Student: The target is a putative DNA-binding, helix-turn-helix domain protein from Agrobacterium pusense.

Target sequence: MTKETKIFREWSFAQKRDEWMRRLASVPERDIASGAKLVGFRLTLYMHEWKRRAHPGYDQLGSDCGMGARVVQTHTKALEKAGWIEVRRRRNIGNTYWLRYPWERDPFSEQEYDNGTGVPLVTEP

Starting binder sequence: MLDELLEEFAKSSKNDPIARKFLRVGRKRFKNPDTALLLGMMMYYSYGGKDFSKSPEEVAKEFVKSM

Tutor: Every structure and binding outcome here comes from computation, not experiment.

Student: What happens when the first step changes the binder's Lys14 to Glu, Phe30 to Ala and Ser66 to Asp?

Tutor: The variant is predicted to bind far worse, so the starting design remains our reference, the best so far. There, Phe30 rests against target Leu38, Cys65 and Gly66, Ser66 hydrogen-bonds to target Glu29 and Ser34, and Lys14 has no lasting contact. The variant cannot be placed reliably, and no single mutation can be blamed.

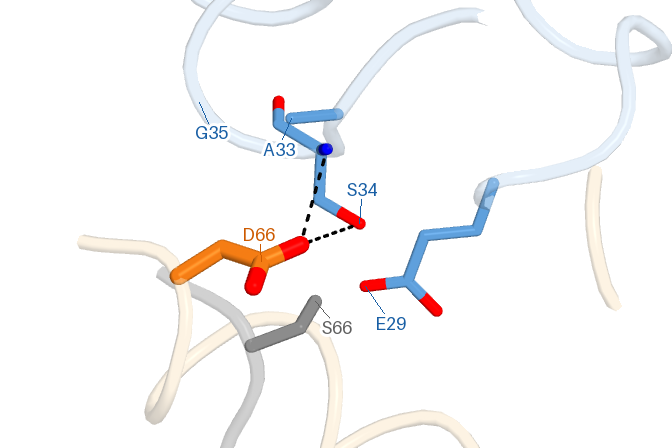
Ser66 to Asp near target Glu29 and Ser34, with the old side chain gray, the new one orange and target residues blue. In every panel, a dashed line is a polar contact in that particular model; the discussion ignores those that don't recur across predictions.

Student: What about Ala10 to Leu?

Tutor: It comes out ahead in the prediction and becomes the reference. Neither side chain at this helix 1 position steadily touches the target, so contacts don't explain the gain.

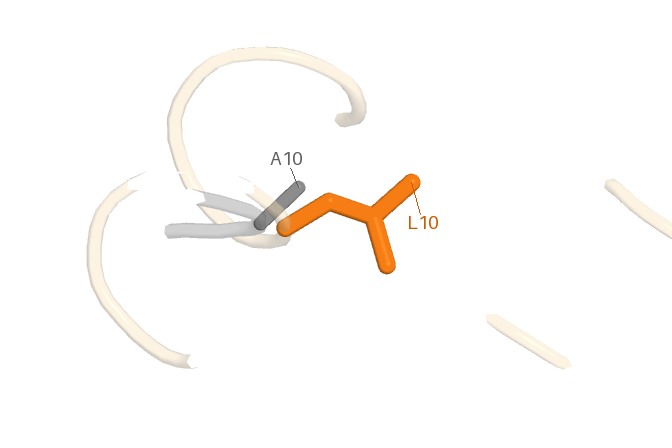
Ala10 to Leu, with no target residue close enough to draw.

Student: And Leu6 to Lys with Met41 to Ile?

Tutor: That pair is predicted to bind more weakly and is dropped. In helix 1, Lys6 loses leucine's contact with target Leu45. In helix 3, Met41 lies against target Met21 and Phe41, whereas Ile41 only grazes the latter. Either loss of nonpolar packing could matter.

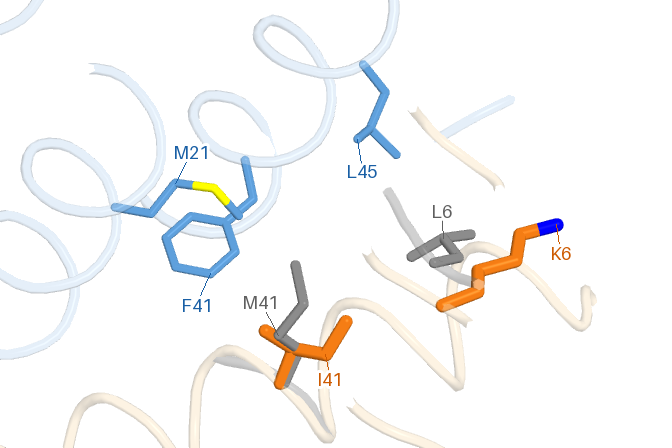
Met41 to Ile and Leu6 to Lys, with target Met21, Phe41 and Leu45.

Student: How does Phe30 to Ala fare with Asp34 to Leu?

Tutor: It comes out far behind in the prediction. Ala30 gives up the loop's contact with target Leu38. Leu34, in helix 3, reaches target Leu45, but binder Tyr45 loses its hydrogen bond to target Asp18. The two mutations' effects can't be separated.

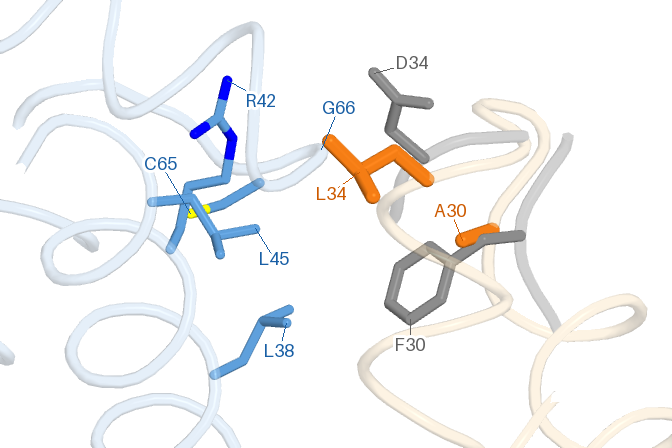
Asp34 to Leu and Phe30 to Ala, with target Leu38, Arg42 and Leu45.

Student: What of Leu5 to Arg, Gly49 to Glu and Phe63 to Ile?

Tutor: Together they are predicted to bind more tightly, and all three enter the reference. Arg5 trades leucine's packing against target Arg17 and Met21 for a salt bridge with target Asp18. Glu49 meets target Ser26, which glycine hardly reaches, and Ile63, in helix 4, keeps the contact with target Ser34. The charge pairing and longer reach may both help, though neither is isolated.

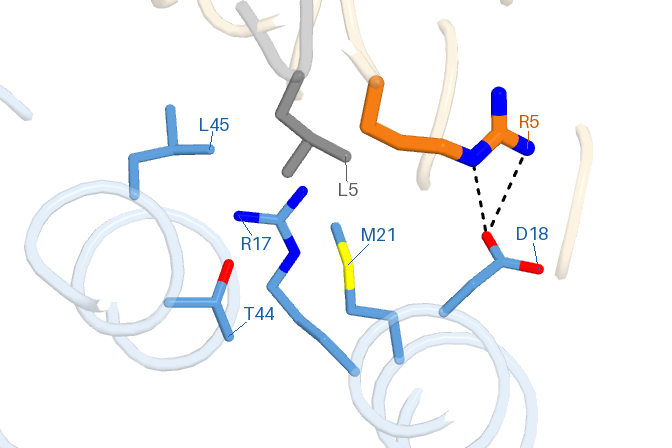
Leu5 to Arg among target Arg17, Asp18 and Met21.

Student: Next, Gly26 to Ala and Ser46 to Ala?

Tutor: This step is computed to be favorable, and both carry forward. Ala46 sits against target Ala25, which serine only brushes. Position 26 has no steady target contact, but alanine generally suits a helix better than glycine and may stabilize helix 2.

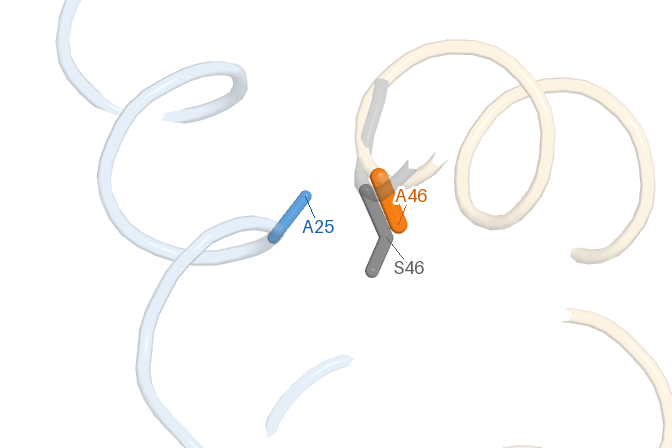
Ser46 to Ala beside target Ala25.

Student: And the binder's Leu38 to Tyr with Leu39 to Val?

Tutor: That variant is far less likely to bind, by the model, and has no dependable pose. In the reference, binder Leu38 nestles among target Leu38, Phe41, Arg42 and Leu45, while binder Leu39 also meets target Leu38. Tyrosine may be too bulky there, or valine too short.

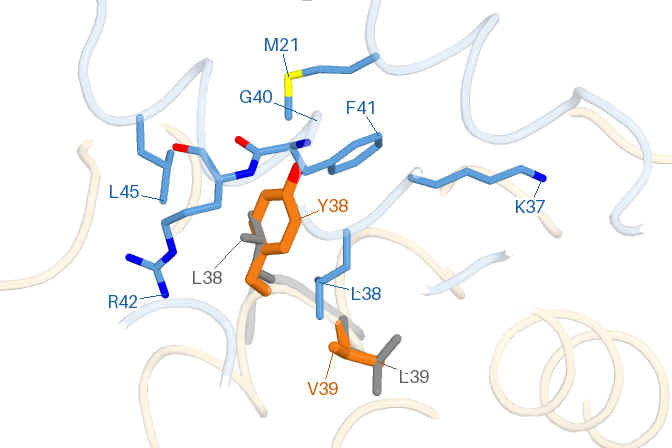
Leu38 to Tyr and Leu39 to Val, laid onto the earlier pose, near target Leu38, Phe41, Arg42 and Leu45.

Student: What does reverting Ala46 to Ser do?

Tutor: Predicted binding is about the same, and the reference keeps alanine. Contact with target Ala25 fades at little cost, which suggests that Gly26 to Ala supplies most of the earlier pair's gain.

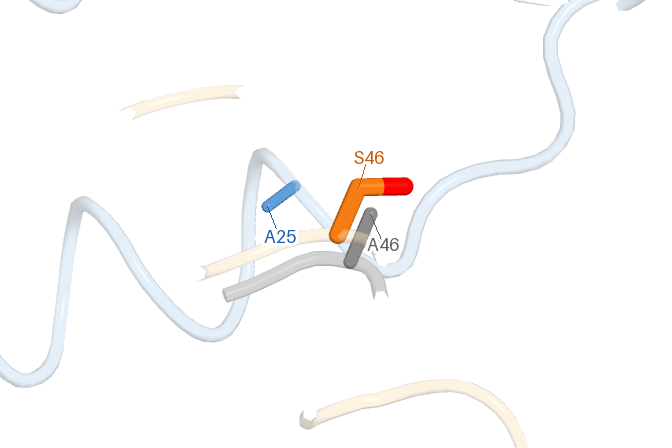
Ala46 to Ser beside target Ala25.

Student: How about Asp3 to Glu, Asp34 to Phe and Ala46 to Leu?

Tutor: They are computed to be strongly unfavorable. Glu3 adds a salt bridge with target Arg17, but Phe34 finds no steady partner and Leu46 only skims target Ala25. Binder Arg5 also loses its hydrogen bond to the backbone of target Thr44. A new salt bridge doesn't guarantee a net gain.

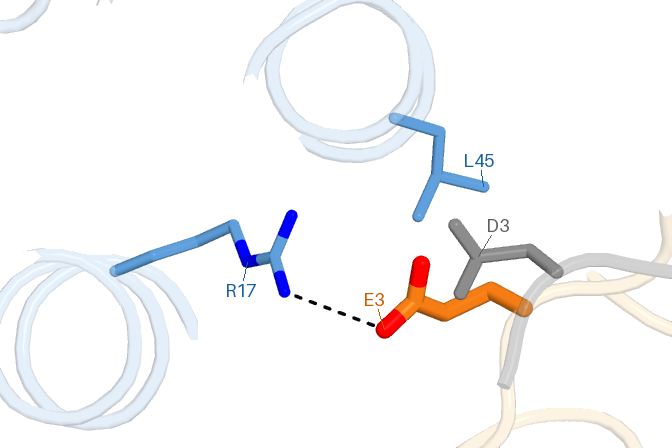
Asp3 to Glu near target Arg17 and Leu45.

Student: And Arg5 to Met with Tyr45 to Gly?

Tutor: This design is predicted to bind far more weakly. Tyr45, in helix 3, lies against target Met21, Arg22 and Phe41 and hydrogen-bonds to target Asp18; glycine does none of this. The pose shifts, and Met5 meets target Met21 and Arg22 without arginine's bonds to target Thr44. Losing the ring is a plausible cause, though not an isolated one.

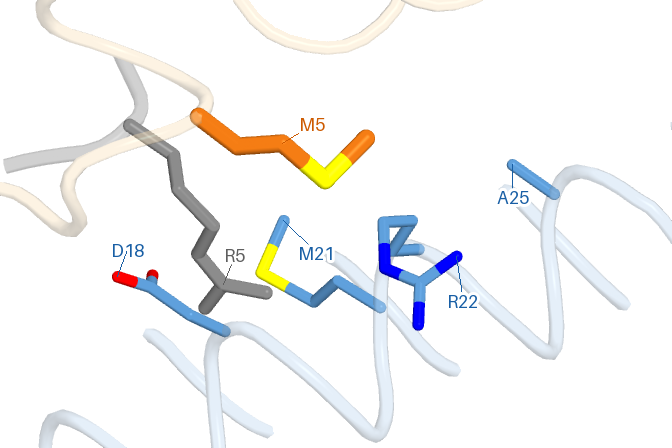
Arg5 to Met near target Met21 and Arg22, with the old binder laid onto the new pose.

Student: What about Ser66 to Leu alone?

Tutor: It falls far behind in the prediction. Ser66, in helix 4, hydrogen-bonds to target Glu29, and its backbone bonds to those of target Ser34 and Gly35. Leucine still touches target Glu29 but loses these bonds, and binder Met42, Ile63 and Met67 lose their packing against target Ser34. A larger nonpolar side chain apparently prevents this close, polar fit.

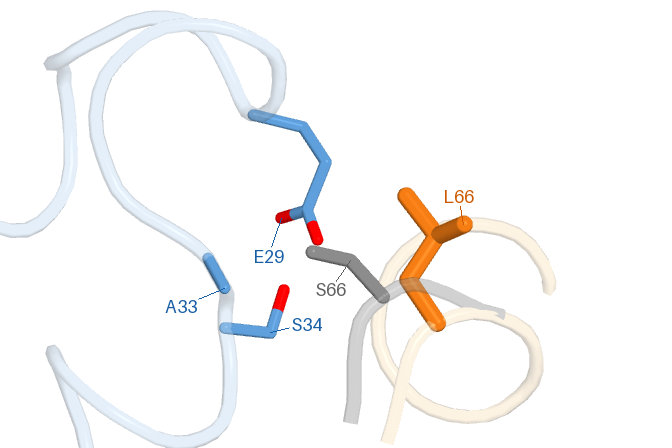
Ser66 to Leu near target Glu29, Ala33 and Ser34.

Student: Then Leu23 to Ala with Phe30 to Leu?

Tutor: The pair is predicted to bind better and joins the reference. Position 23, in helix 2, has no steady target contact either way. Phe30 rests against target Leu38 and Gly66, while Leu30 only brushes target Leu38 and Cys65. Nearby, binder Thr35 moves its packing from target Cys65 to Leu38 and Asp64. Helix 3 may seat better, but the contacts give no clear explanation.

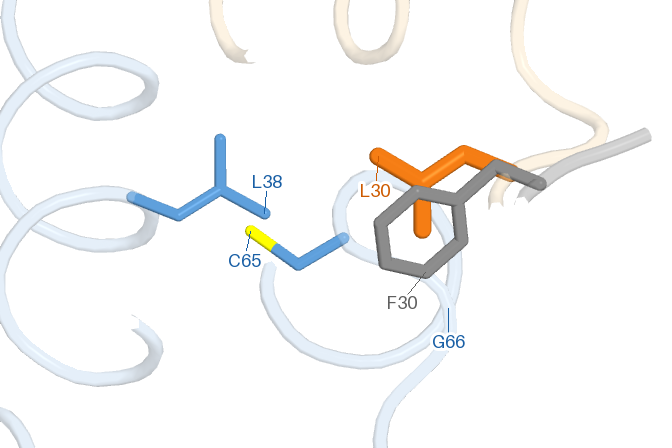
Phe30 to Leu near target Leu38, Cys65 and Gly66.

Student: What follows from the binder's Leu38 to Val, Glu49 to Tyr and Ser66 to Gln?

Tutor: Binding is much less likely, by the model. The shorter Val38 keeps target Phe41 and Leu45 but loses target Arg42, and Gln66 lacks serine's hydrogen bonds. Tyr49 still meets target Ser26, so the other two mutations are the more visible suspects.

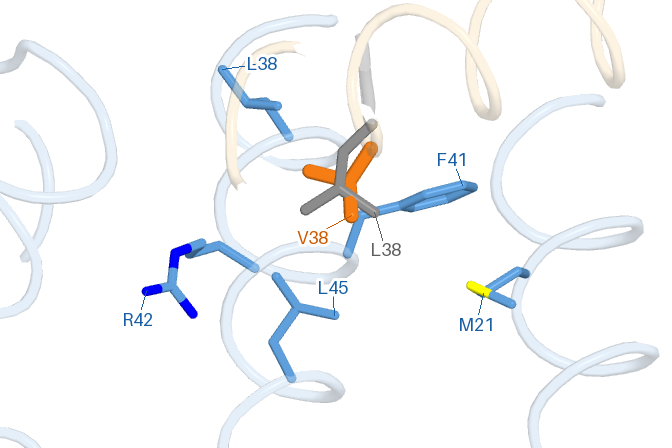
Leu38 to Val near target Phe41, Arg42 and Leu45.

Student: And Leu6 to Ala with Ile63 to Thr?

Tutor: That step is computed to be unfavorable. Ala6 no longer reaches target Leu45, and Thr63 only grazes target Glu29 and Ser34, where isoleucine sits against the serine. Both mutations remove nonpolar surface, which may explain the decline.

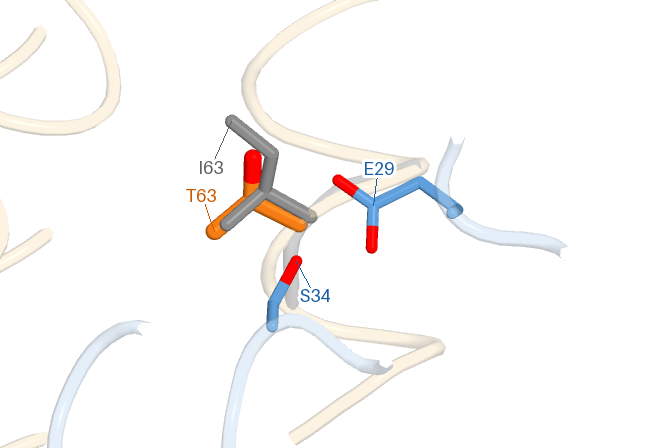
Ile63 to Thr near target Glu29 and Ser34.

Student: How do Arg5 to Gln and Leu30 to Phe compare?

Tutor: They come out behind the reference in the prediction. Gln5 replaces a close approach of like charges with a hydrogen bond to target Arg17, but loses the bond to target Thr44. Phe30 regains its old contacts, while binder Thr35 loses its bond to target Arg42 and its packing against target Leu38 and Asp64. Those losses may outweigh the gains.

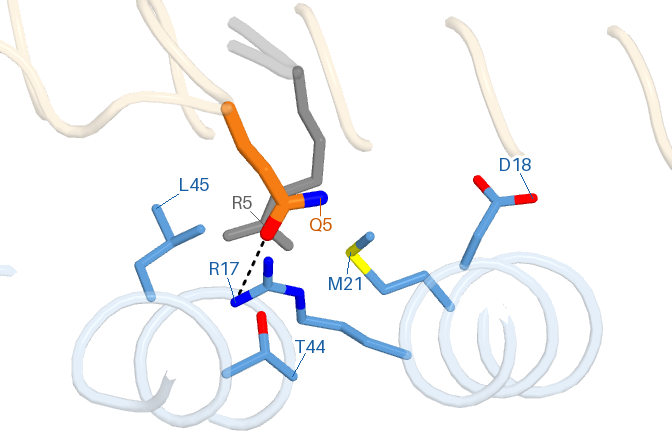
Arg5 to Gln near target Arg17, Thr44 and Leu45.

Student: What about Leu30 to Ile and Tyr45 to Val?

Tutor: The variant is predicted to bind much worse. Ile30 meets target Cys65, but Val45 loses all of tyrosine's contacts, with target Met21, Arg22, Ala25 and Phe41. This again suggests that the patch needs a broad side chain.

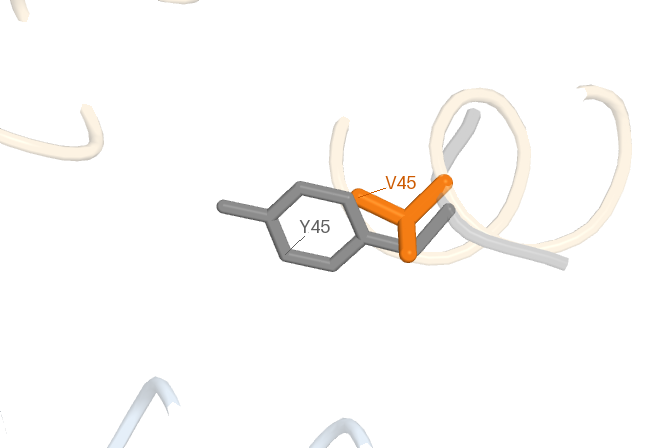
Tyr45 to Val, with the old binder laid onto the new pose and no target residue close enough to draw.

Student: And Thr35 to Asp with Glu49 to Lys?

Tutor: The prediction puts them far behind. Asp35 forms a salt bridge with target Arg42, but lacks threonine's contact with target Leu38 and its bond to the backbone of target Asp64. A negative charge beside that aspartate may be costly. Lys49 still touches target Ser26, though its reversed charge could also matter.

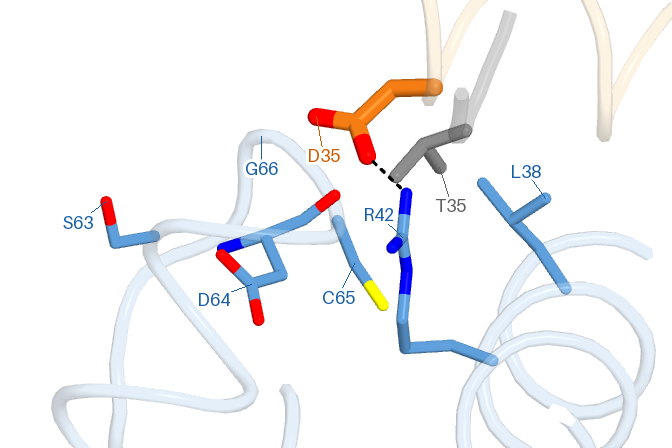
Thr35 to Asp near target Leu38, Arg42 and Asp64.

Student: What of Asn32 to Arg, Asp34 to Trp and Glu49 to Ser?

Tutor: This combination is computed to be highly unfavorable. Arg32, in a loop, gains a hydrogen bond to target Ser63 and a salt bridge with target Asp64, and Ser49 bonds to target Ser26. However, Trp34 has no steady partner, binder Leu6 leaves target Leu45, and binder Thr35 loses its bond to target Arg42. The new contacts may displace more useful ones.

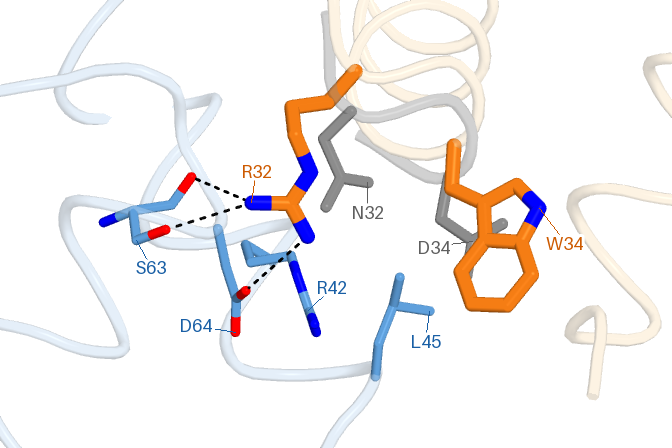
Asn32 to Arg and Asp34 to Trp, with target Arg42, Leu45, Ser63 and Asp64.

Student: And Met41 to Ile with Ser66 to Asn?

Tutor: Predicted binding is essentially unchanged, so the reference stays. Both residues at position 41 touch the target only lightly here. Asn66 loses the hydrogen bond to target Glu29 but, unlike leucine or glutamine, keeps the backbone bond with target Ser34, perhaps the more important one.

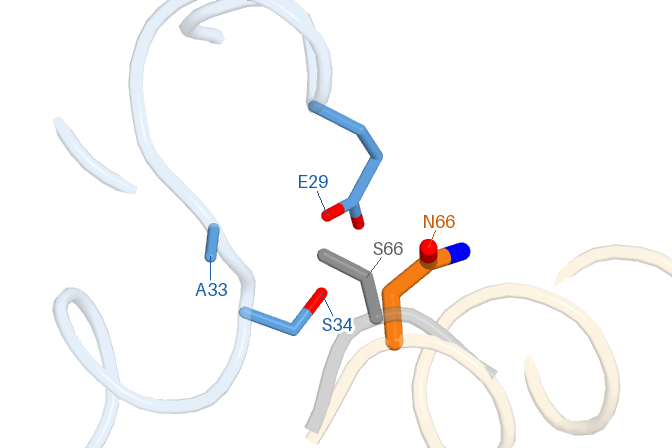
Ser66 to Asn near target Glu29, Ala33 and Ser34.

Student: Which design is best overall?

Tutor: The one carrying Leu5 to Arg, Ala10 to Leu, Leu23 to Ala, Gly26 to Ala, Phe30 to Leu, Ser46 to Ala, Gly49 to Glu and Phe63 to Ile. It is predicted to bind far better than the start, with a confidently modelled interface.

Its sequence: MLDERLEEFLKSSKNDPIARKFARVARKRLKNPDTALLLGMMMYYAYGEKDFSKSPEEVAKEIVKSM

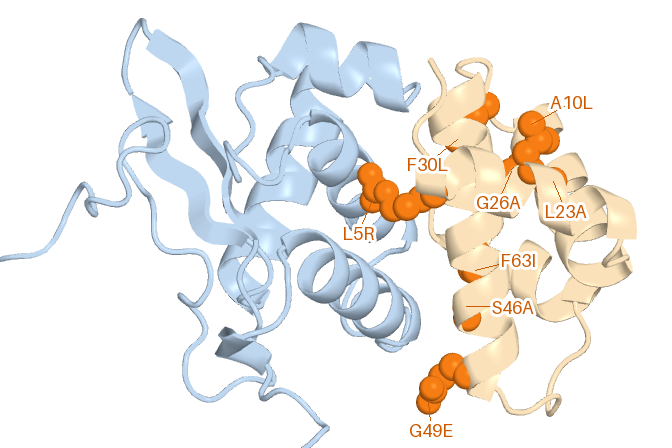
The whole final complex, target pale blue and binder pale orange, with side chains that differ from the start as orange spheres.

Student: So what does this target want from a binder?

Tutor: The predictions favor a nonpolar face on helix 3, with binder Leu38, Met42 and the broad ring of Tyr45 gathered around target Phe41. At the flanks, they favor binder Leu6 against target Leu45 and Ile63 against target Ser34.

Among polar contacts, they favor a compact residue at binder position 66, serine or perhaps asparagine, that preserves backbone bonding with target Ser34. They also favor neutral Thr35 between target Arg42 and Asp64, Arg5 reaching target Thr44, and Glu49 beside target Ser26. Away from the interface, Leu10 and probably Ala26 help.

The clearest thing to avoid is leucine at binder position 66. The predictions also disfavor shrinking binder Tyr45, replacing its Leu6 or Leu38, charging position 35, and placing large nonpolar residues at position 34, although those lessons come from combined mutations and are less certain.